User: The target is a NIPSNAP domain-containing protein from Gammaproteobacteria: MATYHLRRYFLASDDATIAYLDIWHAHVASLAALNIATEGFFTVAERPREIVALLRFAEGANPEQAICDYMASPGFTQDMVGFDMTQIKHVEVQTLSPSVGSPLT

The starting nanobody, numbered sequentially, is: EVQLLESGGGEVQPGGSLRLSCAASGFILSDYIISWYRQAPGKQREWVSHILKDGSTRYAESVKGRFTISRDNAKNTLYLQMSSLRAEDTAVYYCARLDIDRRYERMVWGQGTLVTVKP

The two are predicted to dock like this:
Amino acid sequence: MATYHLRRYFLASDDATIAYLDIWHAHVASLAALNIATEGFFTVAERPREIVALLRFAEGANPEQAICDYMASPGFTQDMVGFDMTQIKHVEVQTLSPSVGSPLT
Amino acid sequence: EVQLLESGGGEVQPGGSLRLSCAASGFILSDYIISWYRQAPGKQREWVSHILKDGSTRYAESVKGRFTISRDNAKNTLYLQMSSLRAEDTAVYYCARLDIDRRYERMVWGQGTLVTVKP
Repeated sequence: MATYHLRRYFLASDDATIAYLDIWHAHVASLAALNIATEGFFTVAERPREIVALLRFAEGANPEQAICDYMASPGFTQDMVGFDMTQIKHVEVQTLSPSVGSPLT
Repeated sequence: EVQLLESGGGEVQPGGSLRLSCAASGFILSDYIISWYRQAPGKQREWVSHILKDGSTRYAESVKGRFTISRDNAKNTLYLQMSSLRAEDTAVYYCARLDIDRRYERMVWGQGTLVTVKP
């Protein structure tokens, strides 16, 4: 069974949120290069400065280490060119395991 | 309390060298990914370099071959040795700690140190 992250990105401005949402198209590929699948990324209707992403890690991976490796990777660095990192205020992370019968495994 | 304090900025002629320091307190530097970022006037803050927990290093293409990141674990201090400086390297330089745990991720920033490369 794979391990998942539900990730909530809290952005400092509307403009930064729009910019970072666009960057997520590139993140899908850069994450995949490190064997991290993106199940989805989302806006939140009641929270216009929040982006939500659902990630799937390879079986046996340590998610914290995998995110460290990803954020150190050339792909992440290239994705973030032109984006002000101070505009991501913080990320809240929940580690998820699939329940029996869940469509995601 | 976690703090990052940059120093060593100043004015320099093109082609010159500077060494920046980032003194860390409240944590052990080698337990984290530590980075240098920079921000030129009117521009976005951009990544320059980082050093991983295992000591491996990576650089932005624009500084590769000219800048060297290092750390001194005994002094709990991060360094950026800058050489062959150019006008486009003029910026406030920040060190940053990437906080990753099971529930939370954020950047912890220093206050910055100004590097001015005269035109």

Advisor: All structures and binding effects here are computed rather than measured, so they may be mistaken.

User: What do the binder swaps I33S, K53Q and Y104W do in the first round?

Advisor: I33 in CDR1 rests on target C68, K53 in CDR2 has no steady partner, and Y104 in CDR3 meets target H90. The modelled interface improves, and all three carry forward. W104 reaches target H90 and E92, while S33 and Q53 graze target A72 and Q65, respectively. Binder L52 loses target A72, and binder I100 loses target I67 and C68. The larger ring may help, but no swap is isolated.

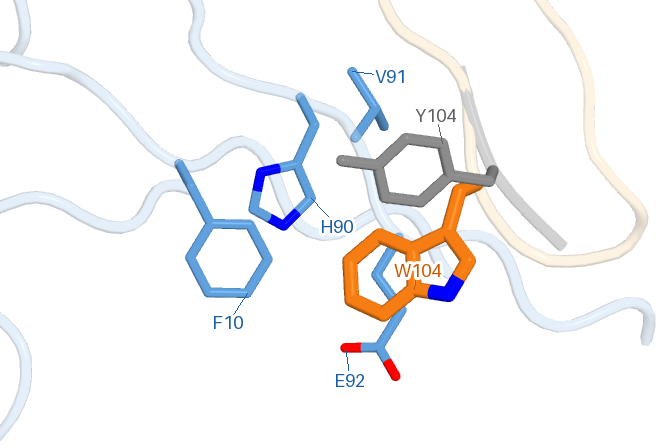
Y104W beside target H90 and E92, with the old side chain gray, the new orange and the target blue. Each close-up shows one of several predicted models, with close polar atoms joined by dashes; the discussion ignores those that don't recur across predictions.

User: What about R102G on that design?

Advisor: This CDR3 arginine has no lasting target contact. Predicted binding is sharply reduced, with no reliable placement of the binder. Contacts do not explain this; glycine may loosen the loop in this sequence context.

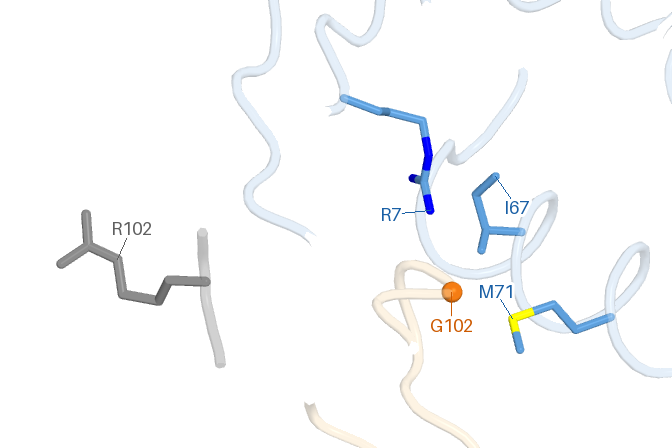
R102G overlaid on the earlier pose, near target R7, I67 and M71.

User: And S33E, R103N and W104Y?

Advisor: S33 grazes target A72, and W104 lies against target H90 and E92. R103 forms a salt bridge with target E92 and a backbone hydrogen bond with target V93. The set is predicted to be neutral and is not kept. E33 rests on target A72, Y104 retains target H90, and N103 keeps the backbone bond, suggesting the salt bridge is dispensable.

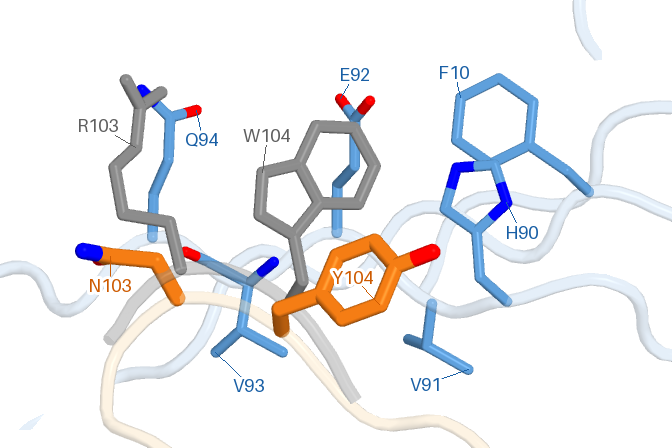
R103N and W104Y along target H90, E92 and V93.

User: How does R106N fare?

Advisor: R106 in CDR3 leans on target H90. The modelled interface deteriorates badly, leaving no dependable bound structure. Asparagine may be too short to cover the histidine.

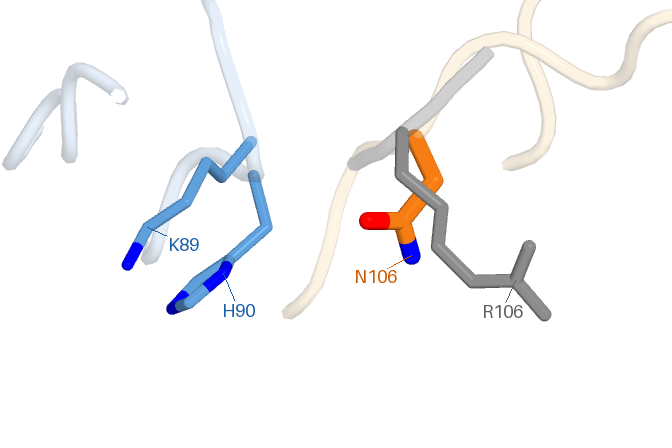
R106N beside target K89 and H90.

User: What happens with E105K?

Advisor: E105 in CDR3 forms a salt bridge with target R7, pairs backbones with target V91 and touches target V93. The swap is predicted to be strongly deleterious. No trustworthy complex emerges, plausibly because lysine puts a positive charge against that arginine.

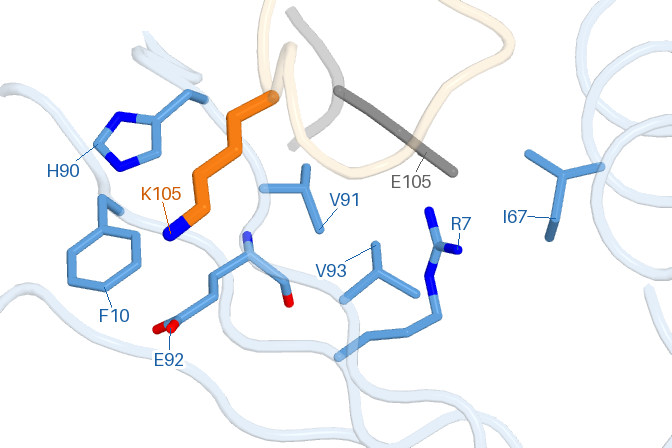
E105K overlaid on the earlier pose, near target R7, V91 and V93.

User: And H50F?

Advisor: H50 in CDR2 sits against target A72. Predicted binding is essentially unchanged, so histidine stays. F50 covers the same alanine, and the backbone of binder R102 gains a hydrogen bond to target E64. Either ring seems to suit this helical surface.

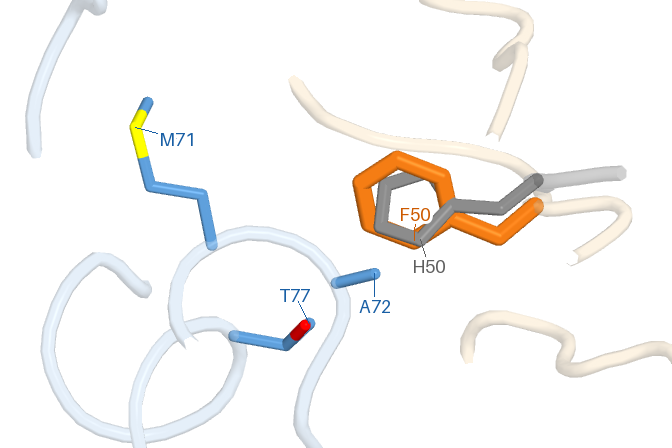
H50F near target M71, A72 and T77.

User: What about R58V, R103Y, W104Y and E105Y together?

Advisor: R58 in CDR2 bonds to the backbone of target A72 and touches target P74. The others line the target's H90 to V93 strand, with salt bridges to its E92 and R7. Predicted binding is greatly reduced, and the new contacts are uncertain. Losing the charge of binder E105 is a plausible cause, though not isolated.

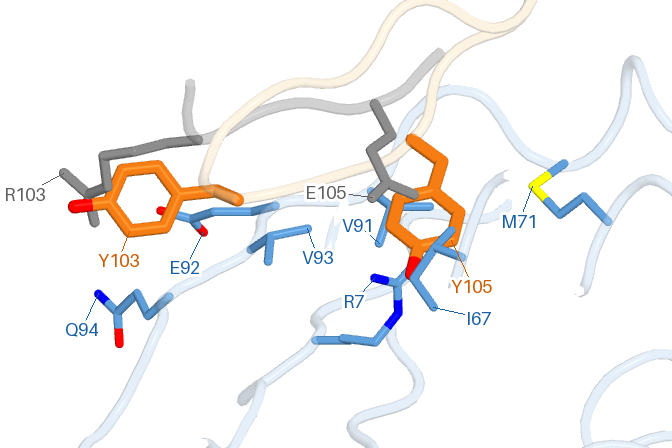
E105Y and R103Y overlaid on the earlier pose, near target R7 and E92.

User: And H50V, Q53L and E105I?

Advisor: H50 meets target A72, Q53 brushes target Q65, and E105 pairs with target R7. The modelled interface deteriorates severely, with no clear docking position. Isoleucine cannot form the salt bridge, although either CDR2 swap may also contribute.

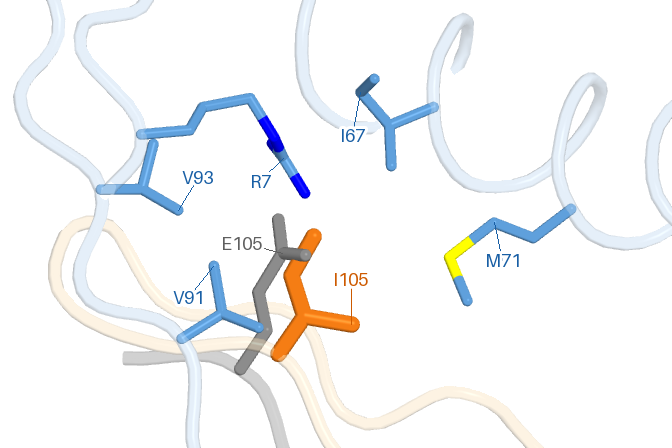
E105I near target R7, V91 and V93.

User: How about a round of Q53T, I100R, R103Y and W104Y?

Advisor: Q53 brushes target Q65, I100 in CDR3 touches target E64, and R103 and W104 line the target strand. The combination is predicted to be highly deleterious. Without a credible complex the cause is unclear, but keeping binder E105 is evidently not enough.

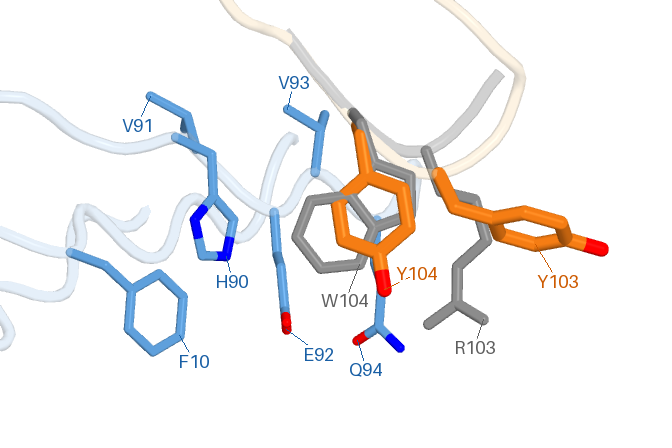
W104Y and R103Y along target H90, E92 and V93.

User: What do S33R, R58G, I100L and W104Y do?

Advisor: S33 and R58 lie by target A72, I100 by target E64, and W104 by target H90 and E92. Predicted binding is much reduced, and the binder's position is unresolved. Bulk at binder position 33 or flexibility at 58 could be responsible.

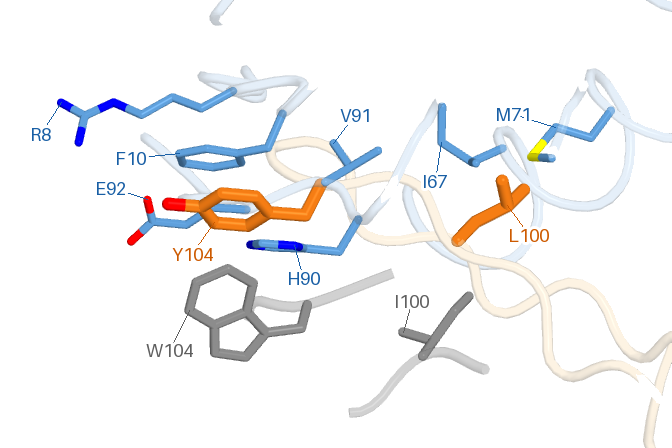
I100L and W104Y overlaid on the earlier pose, near target I67, M71 and H90.

User: And D99R, R102G, R103T and W104Y, all in CDR3?

Advisor: D99 and R102 lack steady partners, R103 bonds to target E92 and V93, and W104 covers target H90 and E92. The set is predicted to be beneficial and gives the best design so far. T103 keeps the backbone pairing, while Y104 keeps both contacts and hydrogen-bonds to target E92. Binder R45 and R58 gain hydrogen bonds to target D84 and S73, respectively. R99 and G102 make no stable contact. R102G is deleterious alone, so its new neighbours may change how the loop accommodates glycine.

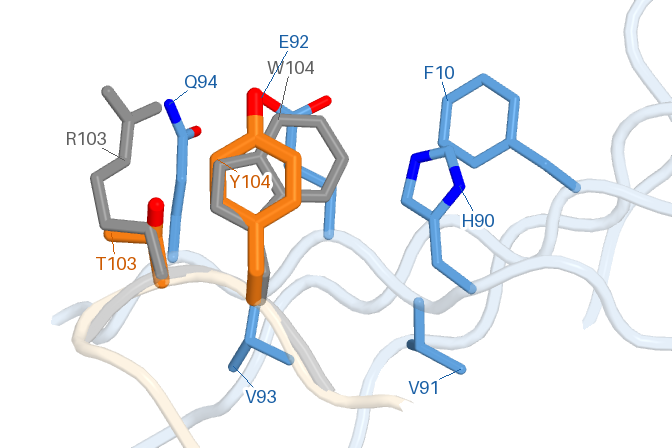
W104Y and R103T along target H90, E92 and V93.

User: What does R58T do from there?

Advisor: R58 bonds to the backbones of target A72 and S73 and rests against target P74. Predicted binding is about unchanged, and arginine stays. T58 makes no steady contact, and binder H50 loses its bond to target A72, so these bonds seem to add little.

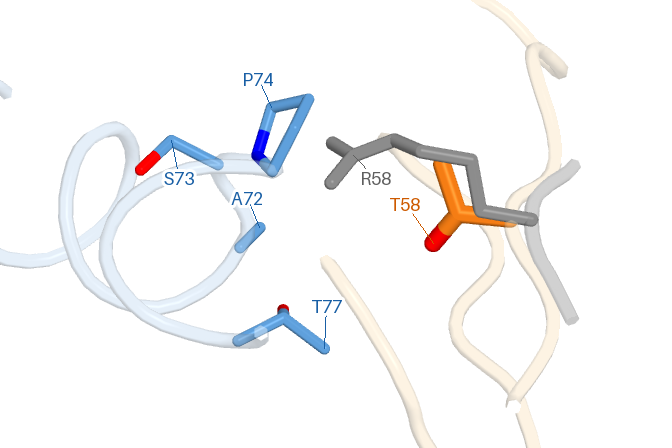
R58T near target A72, S73 and P74.

User: And T103G?

Advisor: T103 pairs backbones with target V93. The modelled interface deteriorates markedly. G103 retains the pairing, but binder H50 and R58 lose their bonds to target A72 and S73, respectively. Glycine's flexibility may make the paired conformation costlier to hold.

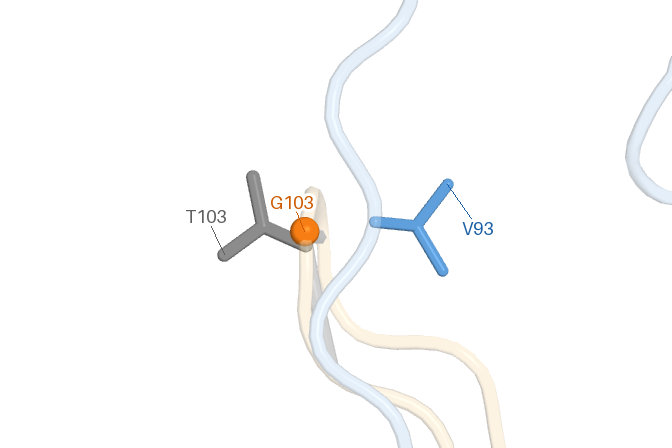
T103G beside target V93.

User: How does Q53Y fare?

Advisor: Q53 now hydrogen-bonds to target Q65. The swap is predicted to be strongly deleterious, with no convincing bound arrangement. A bulky ring may fit poorly beside this helix.

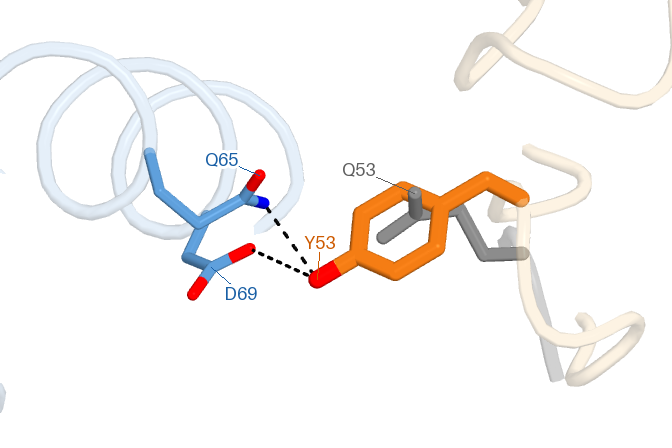
Q53Y near target Q65 and D69.

User: What about L52V?

Advisor: L52 in CDR2 rests on target A72 again in this design. Predicted binding is improved, making this the best design so far. V52 only skims that alanine, and binder R58 loses its bonds to target A72 and S73. The contacts do not explain the gain, though a smaller nonpolar side chain may fit more easily.

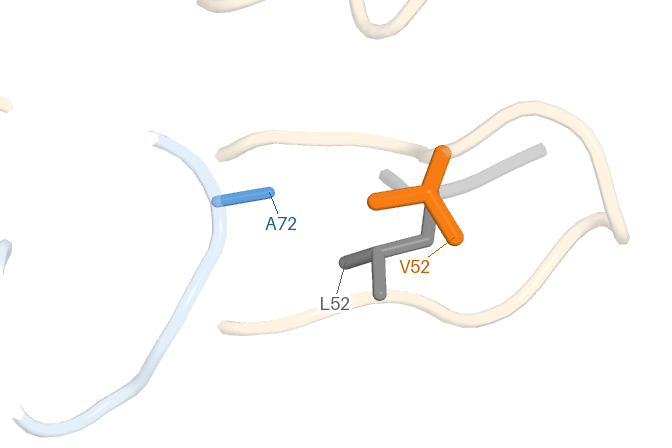
L52V beside target A72.

User: And V52S, R99D, I100F and T103G?

Advisor: V52 skims target A72, R99 has no regular partner, I100 touches target E64, and T103 pairs with and leans on target V93. The modelled interface deteriorates greatly. S52 bonds to target D69 and F100 adds target C68, but binder framework residues Q44 and R45 lose contacts with target D84 and T86. T103G, already deleterious alone, is a likely contributor.

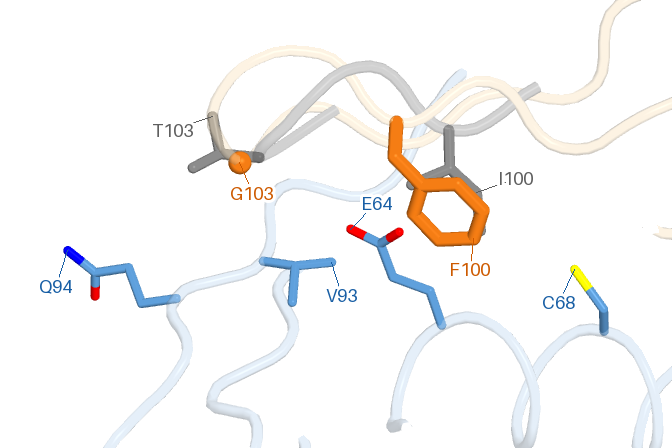
T103G and I100F near target E64, C68 and V93.

User: What happens with M107R?

Advisor: M107 in CDR3 nestles against target M85. Predicted binding is steeply reduced, and no reliable complex results. Arginine probably brings a charge into a nonpolar contact.

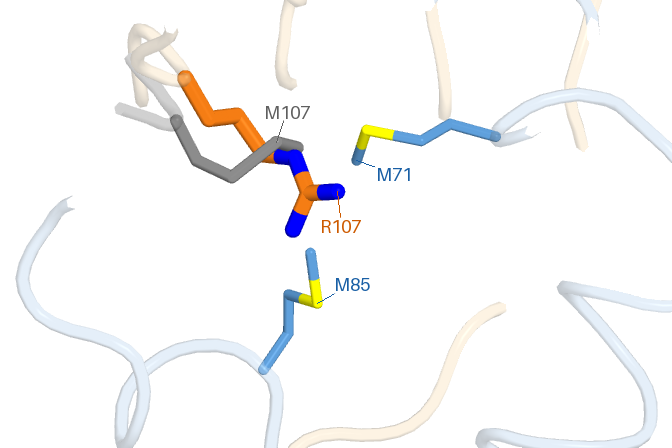
M107R overlaid on the earlier pose, near target M71 and M85.

User: And R58V, I100V and E105N?

Advisor: R58 contacts target P74 and T77, I100 meets target E64, and E105 bridges to target R7. This round is predicted to be severely deleterious, leaving the placement uncertain. The lost charge is again a suspect, though the three effects cannot be separated.

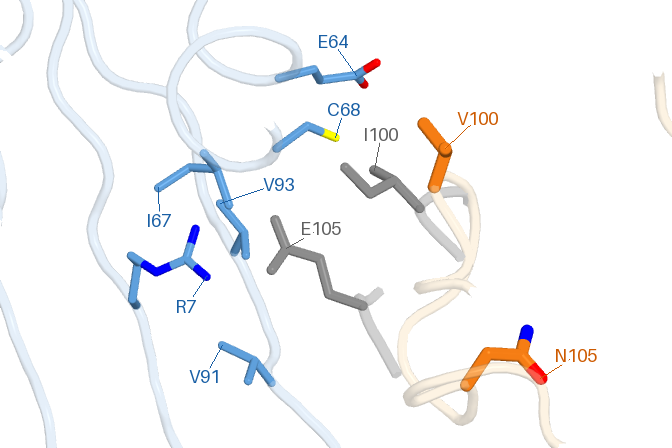
E105N and I100V overlaid on the earlier pose, near target R7 and E64.

User: Which design is best overall?

Advisor: The design from the L52V round is predicted to bind far better than the start. It carries I33S, L52V, K53Q, D99R, R102G and R103T: EVQLLESGGGEVQPGGSLRLSCAASGFILSDYSISWYRQAPGKQREWVSHIVQDGSTRYAESVKGRFTISRDNAKNTLYLQMSSLRAEDTAVYYCARLRIDGTYERMVWGQGTLVTVKP

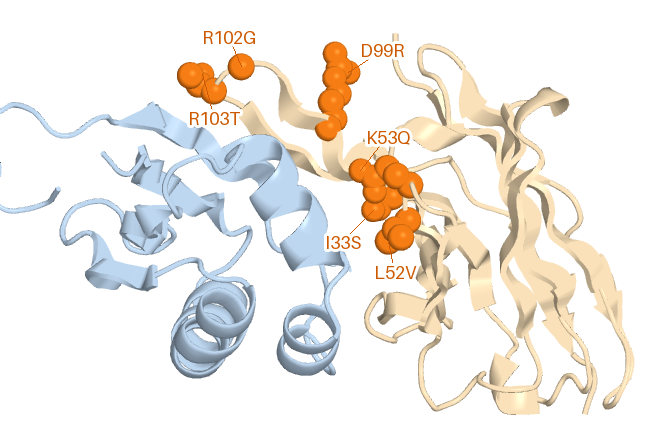
The final complex, with the target pale blue, the binder pale orange and side chains that differ from the start as orange spheres.

User: What does this target want from a binder?

Advisor: The predictions favor a CDR3 that pairs backbones with target V91 and V93, with glutamate at binder 105 facing target R7. They favor a non-glycine residue such as threonine at binder 103, plus tyrosine or tryptophan at 104 and arginine at 106 against target H90.

Nonpolar binder residues supply the packing: M107 and W109 on target M85, L98 on target M71, and I100 on target E64. Framework Q44, R45 and W47 meet target D84, T86 and T77, though no swap tests them. Near the target helix, the predictions favor valine at binder 52, and tolerate phenylalanine at 50 or threonine at 58.

They disfavor lysine at binder 105, and every combination that removes its glutamate also fares poorly. They likewise argue against arginine at 107, asparagine at 106, tyrosine at 53, glycine at 103, and glycine at 102 without the accompanying loop swaps.